The target is a TIGR00288 family NYN domain-containing protein, or possibly one domain of it: MSFFKLRKTSKNIALFVDGPNMLRKEFDTDLDNIRKKLEEYGRVAQSIVFLNQYAPDKLIEAVTNQGFQPVIGMGGTKDDQTDVDVYMSVEAIEAVHNKNIGMIALATRDADFLPVVQTAKKHGKKVIIVGQNPGFSKGLQRAADIVIDITKPQINRYNRNSNYNKNRNTTRNNAVVFPKKNNTMNNKSKTDASKK

The starting binder is a nanobody, numbered sequentially along its chain: EVQLVESGGGLVQAGGSLRLSCAASGSISIIYLSRWYRQAPGKQRELVASINSKGGTGYVDSVKGRFTISRDNAENTLYLQMNSLKPEDTAVYYCWDFIYGDDFKSYWGQGTQVTVSS

Structure prediction before any mutation:
């Protein structure tokens, strides 16, 4: 049991999401997709999203409904800034010292987490960085064992207009085209190809 | 290795004041976050106040306006000024620091007793 249990826990992933950094309106980040991509590397044993005190109630509800634990950072009277990266670092470092966790996944673009990454590696943990452009720190990416880039592809506007005119004359379908080497969407193409 | 030592607890009458101190010693580069917790008999440990490396503070509602957390970065000493004390504030008070030094981890003090008599 000890050999099997030790190997099983070495694939346990603790996932920490930097809410203000990753859950911006312009990114339309899919938390379930992040968890699913991580499941290729191991079991996601905990999933926490860190939010500041100004997070809308609808965001908190959406985080909870996707099976993530929301954690709200505290601000103070001297400084109204919420230091989400510090609270996230606390929880991530607790996981680094947890013998039941073998992998630390940080969903953030922010190089301020480099001390967490370095400490995790010092303690023999694999580090997975989930991020997206613009602003995905190259230093953070170089420090990680695994990088998952969730940047959504951008659809060529001319191709989209052409497909719209063609679809007006025929049955509608959609796909993400460029840079399209993958077939992750079925016959309807990728998610950033808009559905009609 | 980092060690935290609390002091300043004791017996005080309701309405009185106490100042708790928590001195951090050892290999310390950065104290990212500091907190005071308290635990009354038969109850779970609860957060009282926090202060981050930029001086931002937070308090639970039951102590707002009465307690002030502060830190002297030159001496690596955390403080809790407790004013207008109530019997409900009776507890063992613990300091907690999140420290980057030789390692990156959190540390607990052993606690100091505060007793508020009516």
């Amino acid at each position: 049991m000890s050999f099997f249990k030790l190997r099983k826990t070495s694939k346990n992933i603790a996932l920490f999401v930097d809410g203000p950094n990753m859950l911006r309106k312009e990114f339309d980040t899919d938390l379930d997709n992040i968890r699913k991509k991580l499941e290729e590397y191991g079991r996601v044993a905990q999933s926490i999203v860190f939010l500041n005190q100004y997070a809308p109630d609808k965001l908190i509800e959406a985080v909870t409904n996707q099976g993530f634990q929301p954690v709200i950072g505290m601000g103070g009277t001297k400084d109204d800034q919420t230091d989400v990266d510090v609270y996230m670092s606390v929880e991530a470092i607790e996981a680094v010292h947890n013998k039941n966790i073998g992998m630390i996944a940080l969903a953030t673009r922010d190089a301020d987490f480099l001390p967490v990454v370095q400490t995790a590696k010092k303690h023999g943990k694999k580090v997975i960085i989930v991020g997206q452009n613009p602003g995905f720190s190259k230093g953070l990416q170089r420090a990680a064992d695994i990088v998952i880039d969730i940047t959504k592809p951008q659809i060529n506007r001319y191709n989209r207009n052409s497909n719209y005119n063609k679809n007006r004359n025929t049955t509608r379908n959609n796909a993400v085209v460029f840079p399209k080497k993958n077939n992750t969407m079925n016959n309807k193409s990728k998610t950033d190809a808009s559905k009609k | 290795e980092v060690q935290l030592v609390e002091s300043g607890g004791g017996l005080v009458q309701a309405g009185g004041s106490l100042r708790l101190s928590c001195a951090a010693s050892g290999s310390i580069s950065i104290i990212y976050l500091s907190r005071w917790y308290r635990q009354a008999p038969g109850k779970q440990r609860e957060l009282v106040a926090s202060i981050n490396s930029k001086g931002g503070t937070g308090y639970v509602d039951s102590v707002k306006g009465r307690f002030t957390i502060s830190r002297d970065n030159a001496e690596n000493t955390l403080y809790l000024q407790m004013n207008s004390l109530k019997p409900e504030d009776t507890a063992v008070y613990y300091c907690w620091d999140f420290i980057y030094g030789d390692d990156f981890k959190s540390y607990w003090g052993q606690g100091t007793q505060v007793t508020v008599s009516s």

The site combines a target loop region (M74 to G76 and Q81 to D83) with two helical stretches, D85 to H97 and P115 to H123. At the start, the binder's CDR1 rests on V86 and Y87, CDR2 meets the loop, and CDR3 lies across the helices. All structures and binding outcomes here are computational estimates, and none has been measured.

Each mutant is built from, and compared with, the best design so far, called the working design. Swaps always name binder residues.

## Mutant 1

What does L33G+R35L+T57S+F104H, spread over all three CDRs, do? It is predicted to be very harmful, and yields no reliable pose. In the starting design, binder L33 rests on target V86 and Y87, while binder F104 nestles among target I93, P115, V116 and T119. Glycine and histidine would offer these surfaces less hydrophobic contact, a plausible cause, though no swap can be blamed individually.

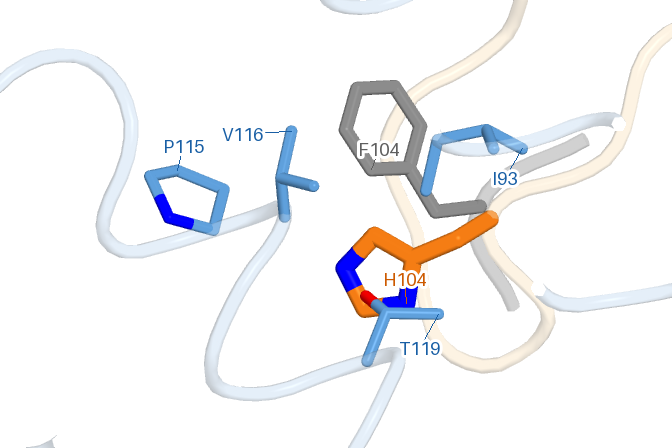
F104H is overlaid on the earlier pose beside target I93, P115, V116 and T119, with the old side chain gray, the new one orange and the target's residues blue. Dashes in these pictures mark polar contacts in a single prediction; the description keeps to bonds found in a majority of the models.

## Mutant 2

How does T57Y+Y59W+D102Q+D103V fare in CDR2 and CDR3? The prediction is strongly harmful, with no dependable placement on the target. Binder T57 and Y59 lie by the target loop, where larger rings might crowd the approach. Binder D103 hydrogen-bonds to target H123, which a valine side chain cannot do. Either could contribute, and the starting design stays.

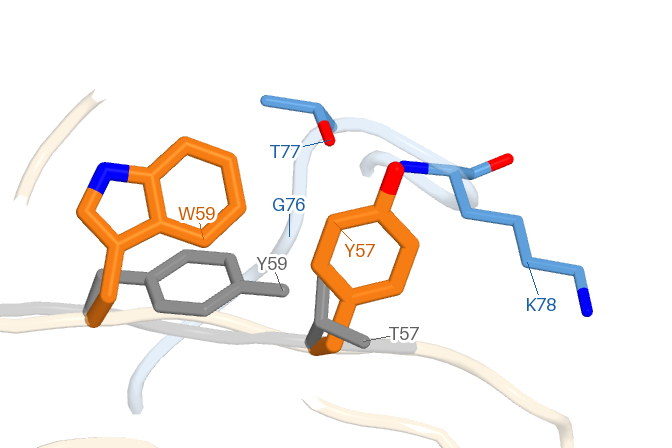
T57Y and Y59W are overlaid on the earlier pose near target G76, T77 and K78.

## Mutant 3

What follows from N52S in CDR2? This swap is predicted to be helpful. The asparagine only grazes target D83, whereas the serine sits against it and forms a hydrogen bond. A short side chain with a hydroxyl seems to suit the space beside this carboxylate.

The pose also shifts. Binder Y32 reaches target S89, binder L33 trades V86 for V90, and binder K54 gains a backbone bond to target T77. Binder L47 and W96 lose their contacts with target M74 and V90, respectively. This mutant becomes the working design.

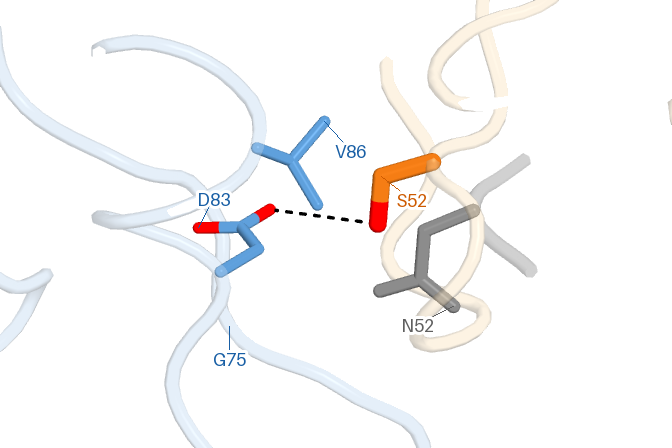
N52S is shown with target G75, D83 and V86.

## Mutant 4

What about S52N in CDR2 with I99V+D102P+K105E in CDR3? The set is predicted to be very harmful, and no trustworthy pose emerges. Restoring asparagine gives up the serine that bonds to target D83, but the starting design docks with that asparagine, so the other swaps probably contribute. Proline could distort the backbone that binder D102 presents to target K122, and K105E reverses a charge near target H97.

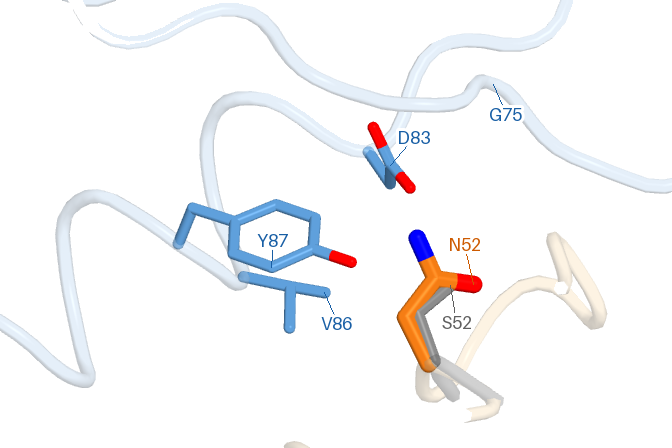
S52N is overlaid on the earlier pose among target G75, D83, V86 and Y87.

## Mutant 5

How does F104M in CDR3 compare? It is predicted to be harmful and is not kept. Methionine touches the same target residues as phenylalanine (I93, P115, V116 and T119) and keeps the backbone bond to H97. The pose moves, however, undoing the contacts that binder Y32, L33 and K54 gained with N52S. The rigid ring may hold this particular arrangement better than a flexible chain does.

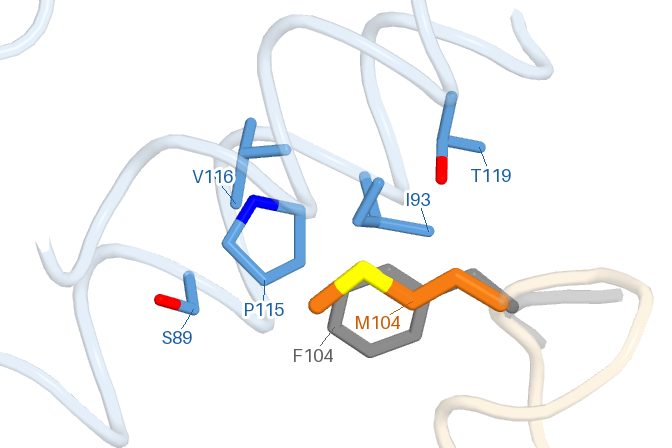
F104M is shown with target S89, I93, P115, V116 and T119.

## Mutant 6

What happens with Y32F in CDR1 and F104I in CDR3? Together they are predicted to be severely harmful, leaving the pose uncertain. Binder Y32, which lies against target V86 and S89, loses its hydroxyl. Isoleucine at 104 is hydrophobic but branches near the backbone, and may not reach as far as phenylalanine or methionine. The two effects cannot be separated.

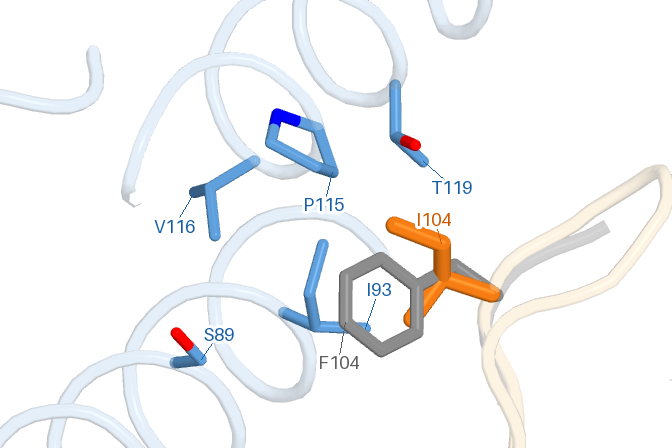
F104I is overlaid on the earlier pose beside target S89, I93, P115, V116 and T119.

## Mutant 7

What does K54S do in CDR2? The predicted effect is harmful. The lysine stretches along target Q81 and D83, forms a salt bridge with D85 and bonds to T77 through its backbone. Serine replaces these with a hydrogen bond to D83, and binder G56 also loses its backbone bond to target G75. This acidic patch appears to favor a long, positively charged side chain, so K54 stays.

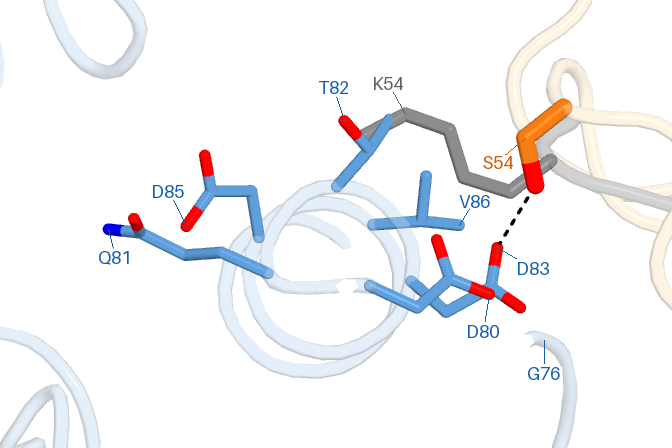
K54S is shown with target G76, D80, Q81, T82, D83, D85 and V86.

## Mutant 8

How does G56N+K105R, in CDR2 and CDR3, turn out? The pair is predicted to be helpful. Binder G56 offers only a backbone bond to target G75. Asparagine lies against G75 and D83, and hydrogen-bonds to D83 and the backbone of G76 and Q81. Its amide can both donate and accept hydrogen bonds, a good match for exposed loop backbone.

Arginine at 105 settles against target H97, which lysine only brushes. Some contacts go, including binder K54's bond to target T77. Neither swap is tested alone, and both enter the working design.

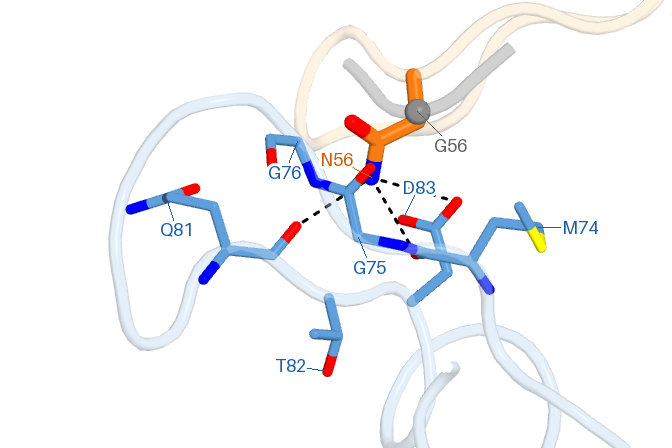
G56N is shown with target M74, G75, G76, Q81, T82 and D83.

## Mutant 9

What comes of S53F+G58W in CDR2 with Y100R+F104M in CDR3? This combination is predicted to be helpful. Binder F53 covers target V86, which serine hardly reaches, and binder W58 meets target M74, where glycine has no steady contact. Binder R100 and M104 keep the partners of the residues they replace. Elsewhere, binder L33 and W96 regain target V86 and V90, respectively, while binder Y32 leaves S89.

The new rings on hydrophobic target residues are a plausible source of the gain. Since F104M alone is predicted to be harmful in mutant 5, it may simply be carried by its companions. All four swaps join the working design.

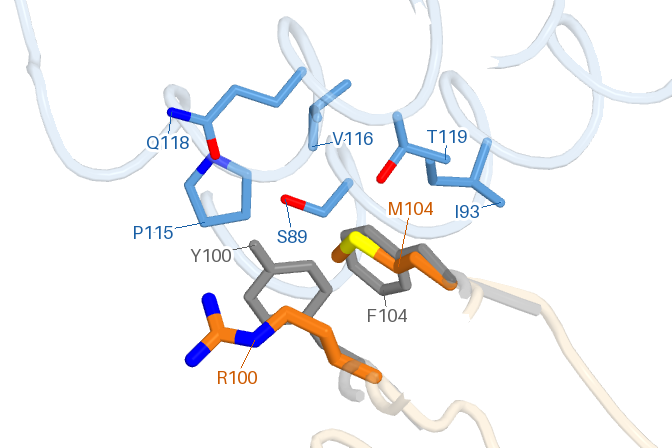
F104M and Y100R are shown with target S89, I93, P115, V116, Q118 and T119.

## Mutant 10

What is the effect of R105T in CDR3? It is predicted to be harmless, leaving the design about level. Threonine still leans on target H97 but lacks the arginine's hydrogen bond to it, and binder S106 loses its bond to target E94. These bonds apparently add little here. With no gain, the working design keeps R105.

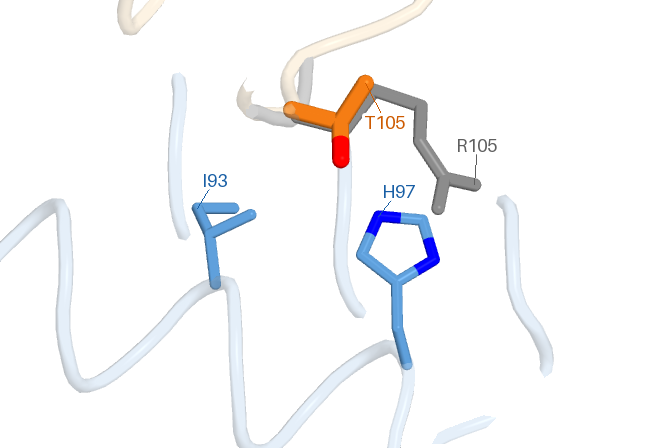
R105T is shown with target I93 and H97.

## Mutant 11

How does R35K+S52F+D102E+D103V, touching all three CDRs, perform? It is predicted to be highly harmful, and no convincing pose is found. Phenylalanine at 52 removes the hydroxyl that bonds to target D83 and puts a bulky ring beside the carboxylate. D103V again removes the aspartate that partners target H123. Both are suspects, but the other two swaps cannot be cleared.

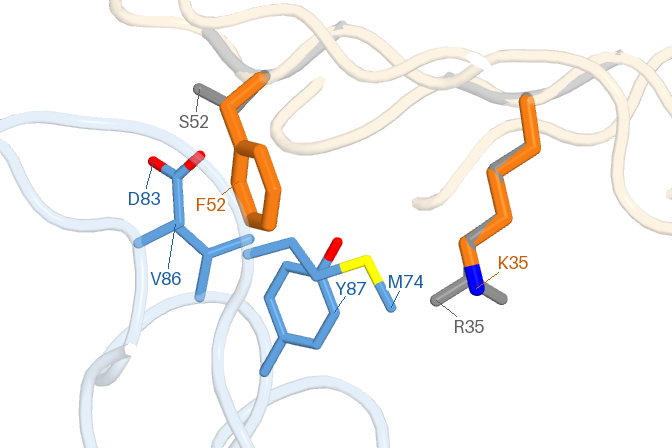
S52F and R35K are overlaid on the earlier pose near target M74, D83, V86 and Y87.

## Mutant 12

What does L33F in CDR1 do alongside N56S in CDR2? The pair is predicted to be harmful. Binder F33 contacts target V86 and Y87 just as leucine does. Serine at 56 keeps a hydrogen bond to target D83 and makes one to the G76 backbone, but it covers less of the loop and loses the bond to Q81. Its shorter reach may explain the decline, although L33F could share the blame.

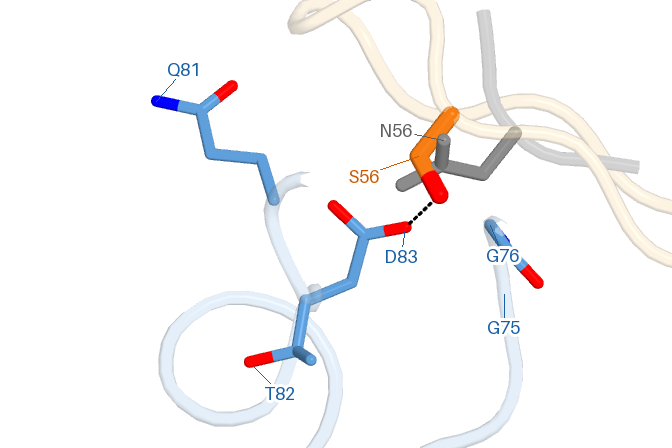
N56S is shown with target G75, G76, Q81, T82 and D83.

## Mutant 13

And M104H+R105Q, side by side in CDR3? These swaps are predicted to be very harmful. Binder H104 still touches target I93 and T119 and keeps the backbone bond to H97, but loses P115 and V116. Binder Q105 scarcely meets H97. Because position 105 tolerates threonine, the likelier cause is the polar histidine in a largely hydrophobic pocket.

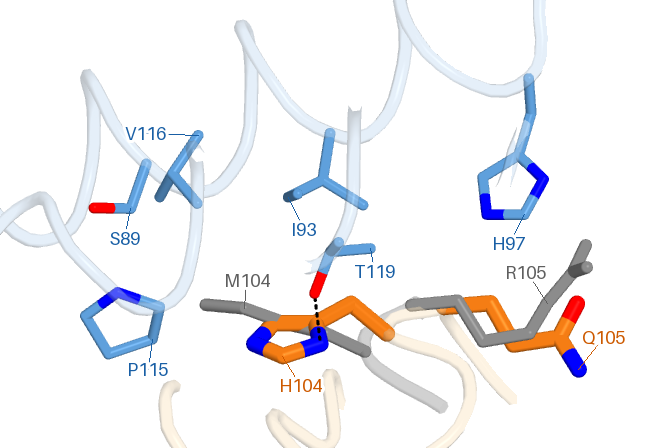
M104H and R105Q are shown with target S89, I93, H97, P115, V116 and T119.

## Mutant 14

What results from R35K+N56R in CDR1 and CDR2? The outcome is predicted to be harmful. Binder K35 makes fuller contact with target Y87, and binder R56 forms a salt bridge with target D80, but the asparagine's hydrogen bonds to Q81 and D83 disappear. Binder K54 also loses its bond to the target T82 backbone, and binder M104 loses target V116. The new salt bridge seems not to repay these losses.

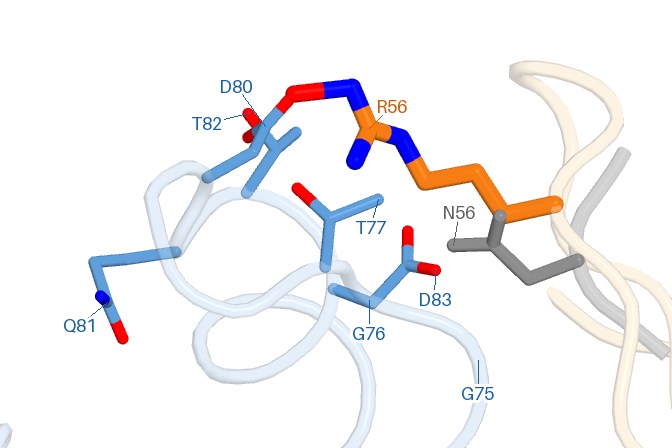
N56R is shown with target G75, G76, T77, D80, Q81, T82 and D83.

## Mutant 15

How does Y32W+F53L, in CDR1 and CDR2, fare? It is predicted to be harmful. Binder W32 reaches target S89, where the tyrosine only skims V86 and P115, and binder L53 stays on V86. Meanwhile binder L33 moves from V86 to V90, binder N56 loses some contact with target G76, and binder F98 leaves target S89. The larger ring may displace its neighbors, or leucine may cover V86 less well. The contacts do not settle which.

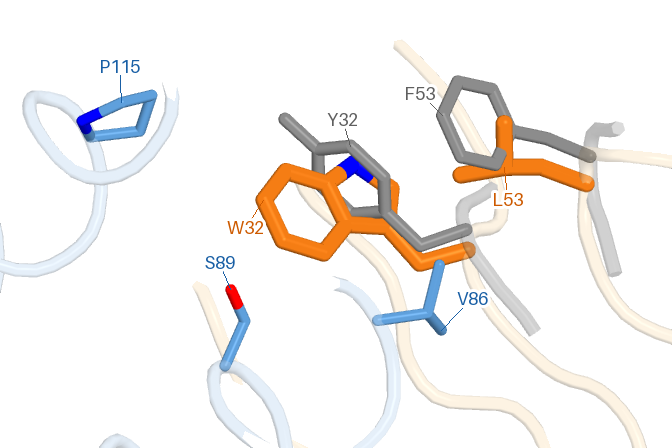
Y32W and F53L are shown with target V86, S89 and P115.

## The resulting design

The best design overall is mutant 9, which carries N52S+S53F+G56N+G58W+Y100R+F104M+K105R. It is predicted to be far better than the start, with a confidently modelled interface.

Its sequence is: EVQLVESGGGLVQAGGSLRLSCAASGSISIIYLSRWYRQAPGKQRELVASISFKGNTWYVDSVKGRFTISRDNAENTLYLQMNSLKPEDTAVYYCWDFIRGDDMRSYWGQGTQVTVSS

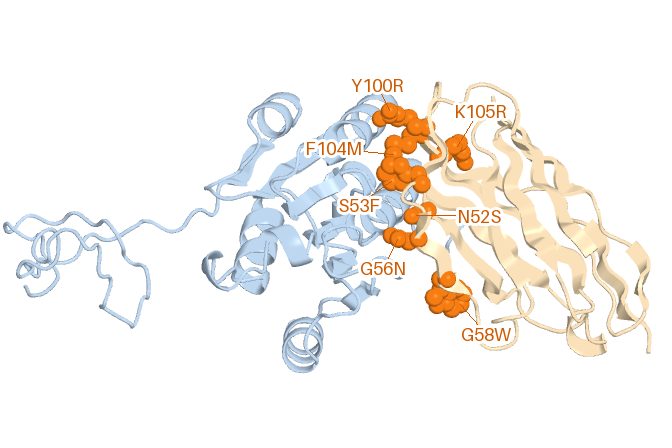
The whole final complex is shown with the target pale blue, the binder pale orange and the side chains that differ from the start as orange spheres.

## What this target wants

At the target's acidic loop, the predictions favor precisely sized polar side chains in CDR2: serine at 52 for D83, lysine at 54 for nearby D85, and asparagine at 56 for D83 and the loop backbone. The first two rest on single swaps, while the evidence for 56 comes from pairs.

On the hydrophobic surfaces, they favor nonpolar cover. Binder L33 and F53 meet target V86, binder W58 meets M74, and binder W96 and F98 meet V90. Position 104 suits phenylalanine or methionine in the pocket of I93, P115, V116 and T119, with phenylalanine ahead in the only direct comparison.

At the rim, binder D102 and D103 bond to target K122 and H123. They change only within larger sets, all of which lose a reliable pose, so keeping them is the cautious choice. Position 105 is more forgiving, accepting arginine or threonine.

The predictions argue against shortening K54 to serine and, less directly, against anything larger than serine at 52, serine or arginine at 56, and histidine or isoleucine at 104.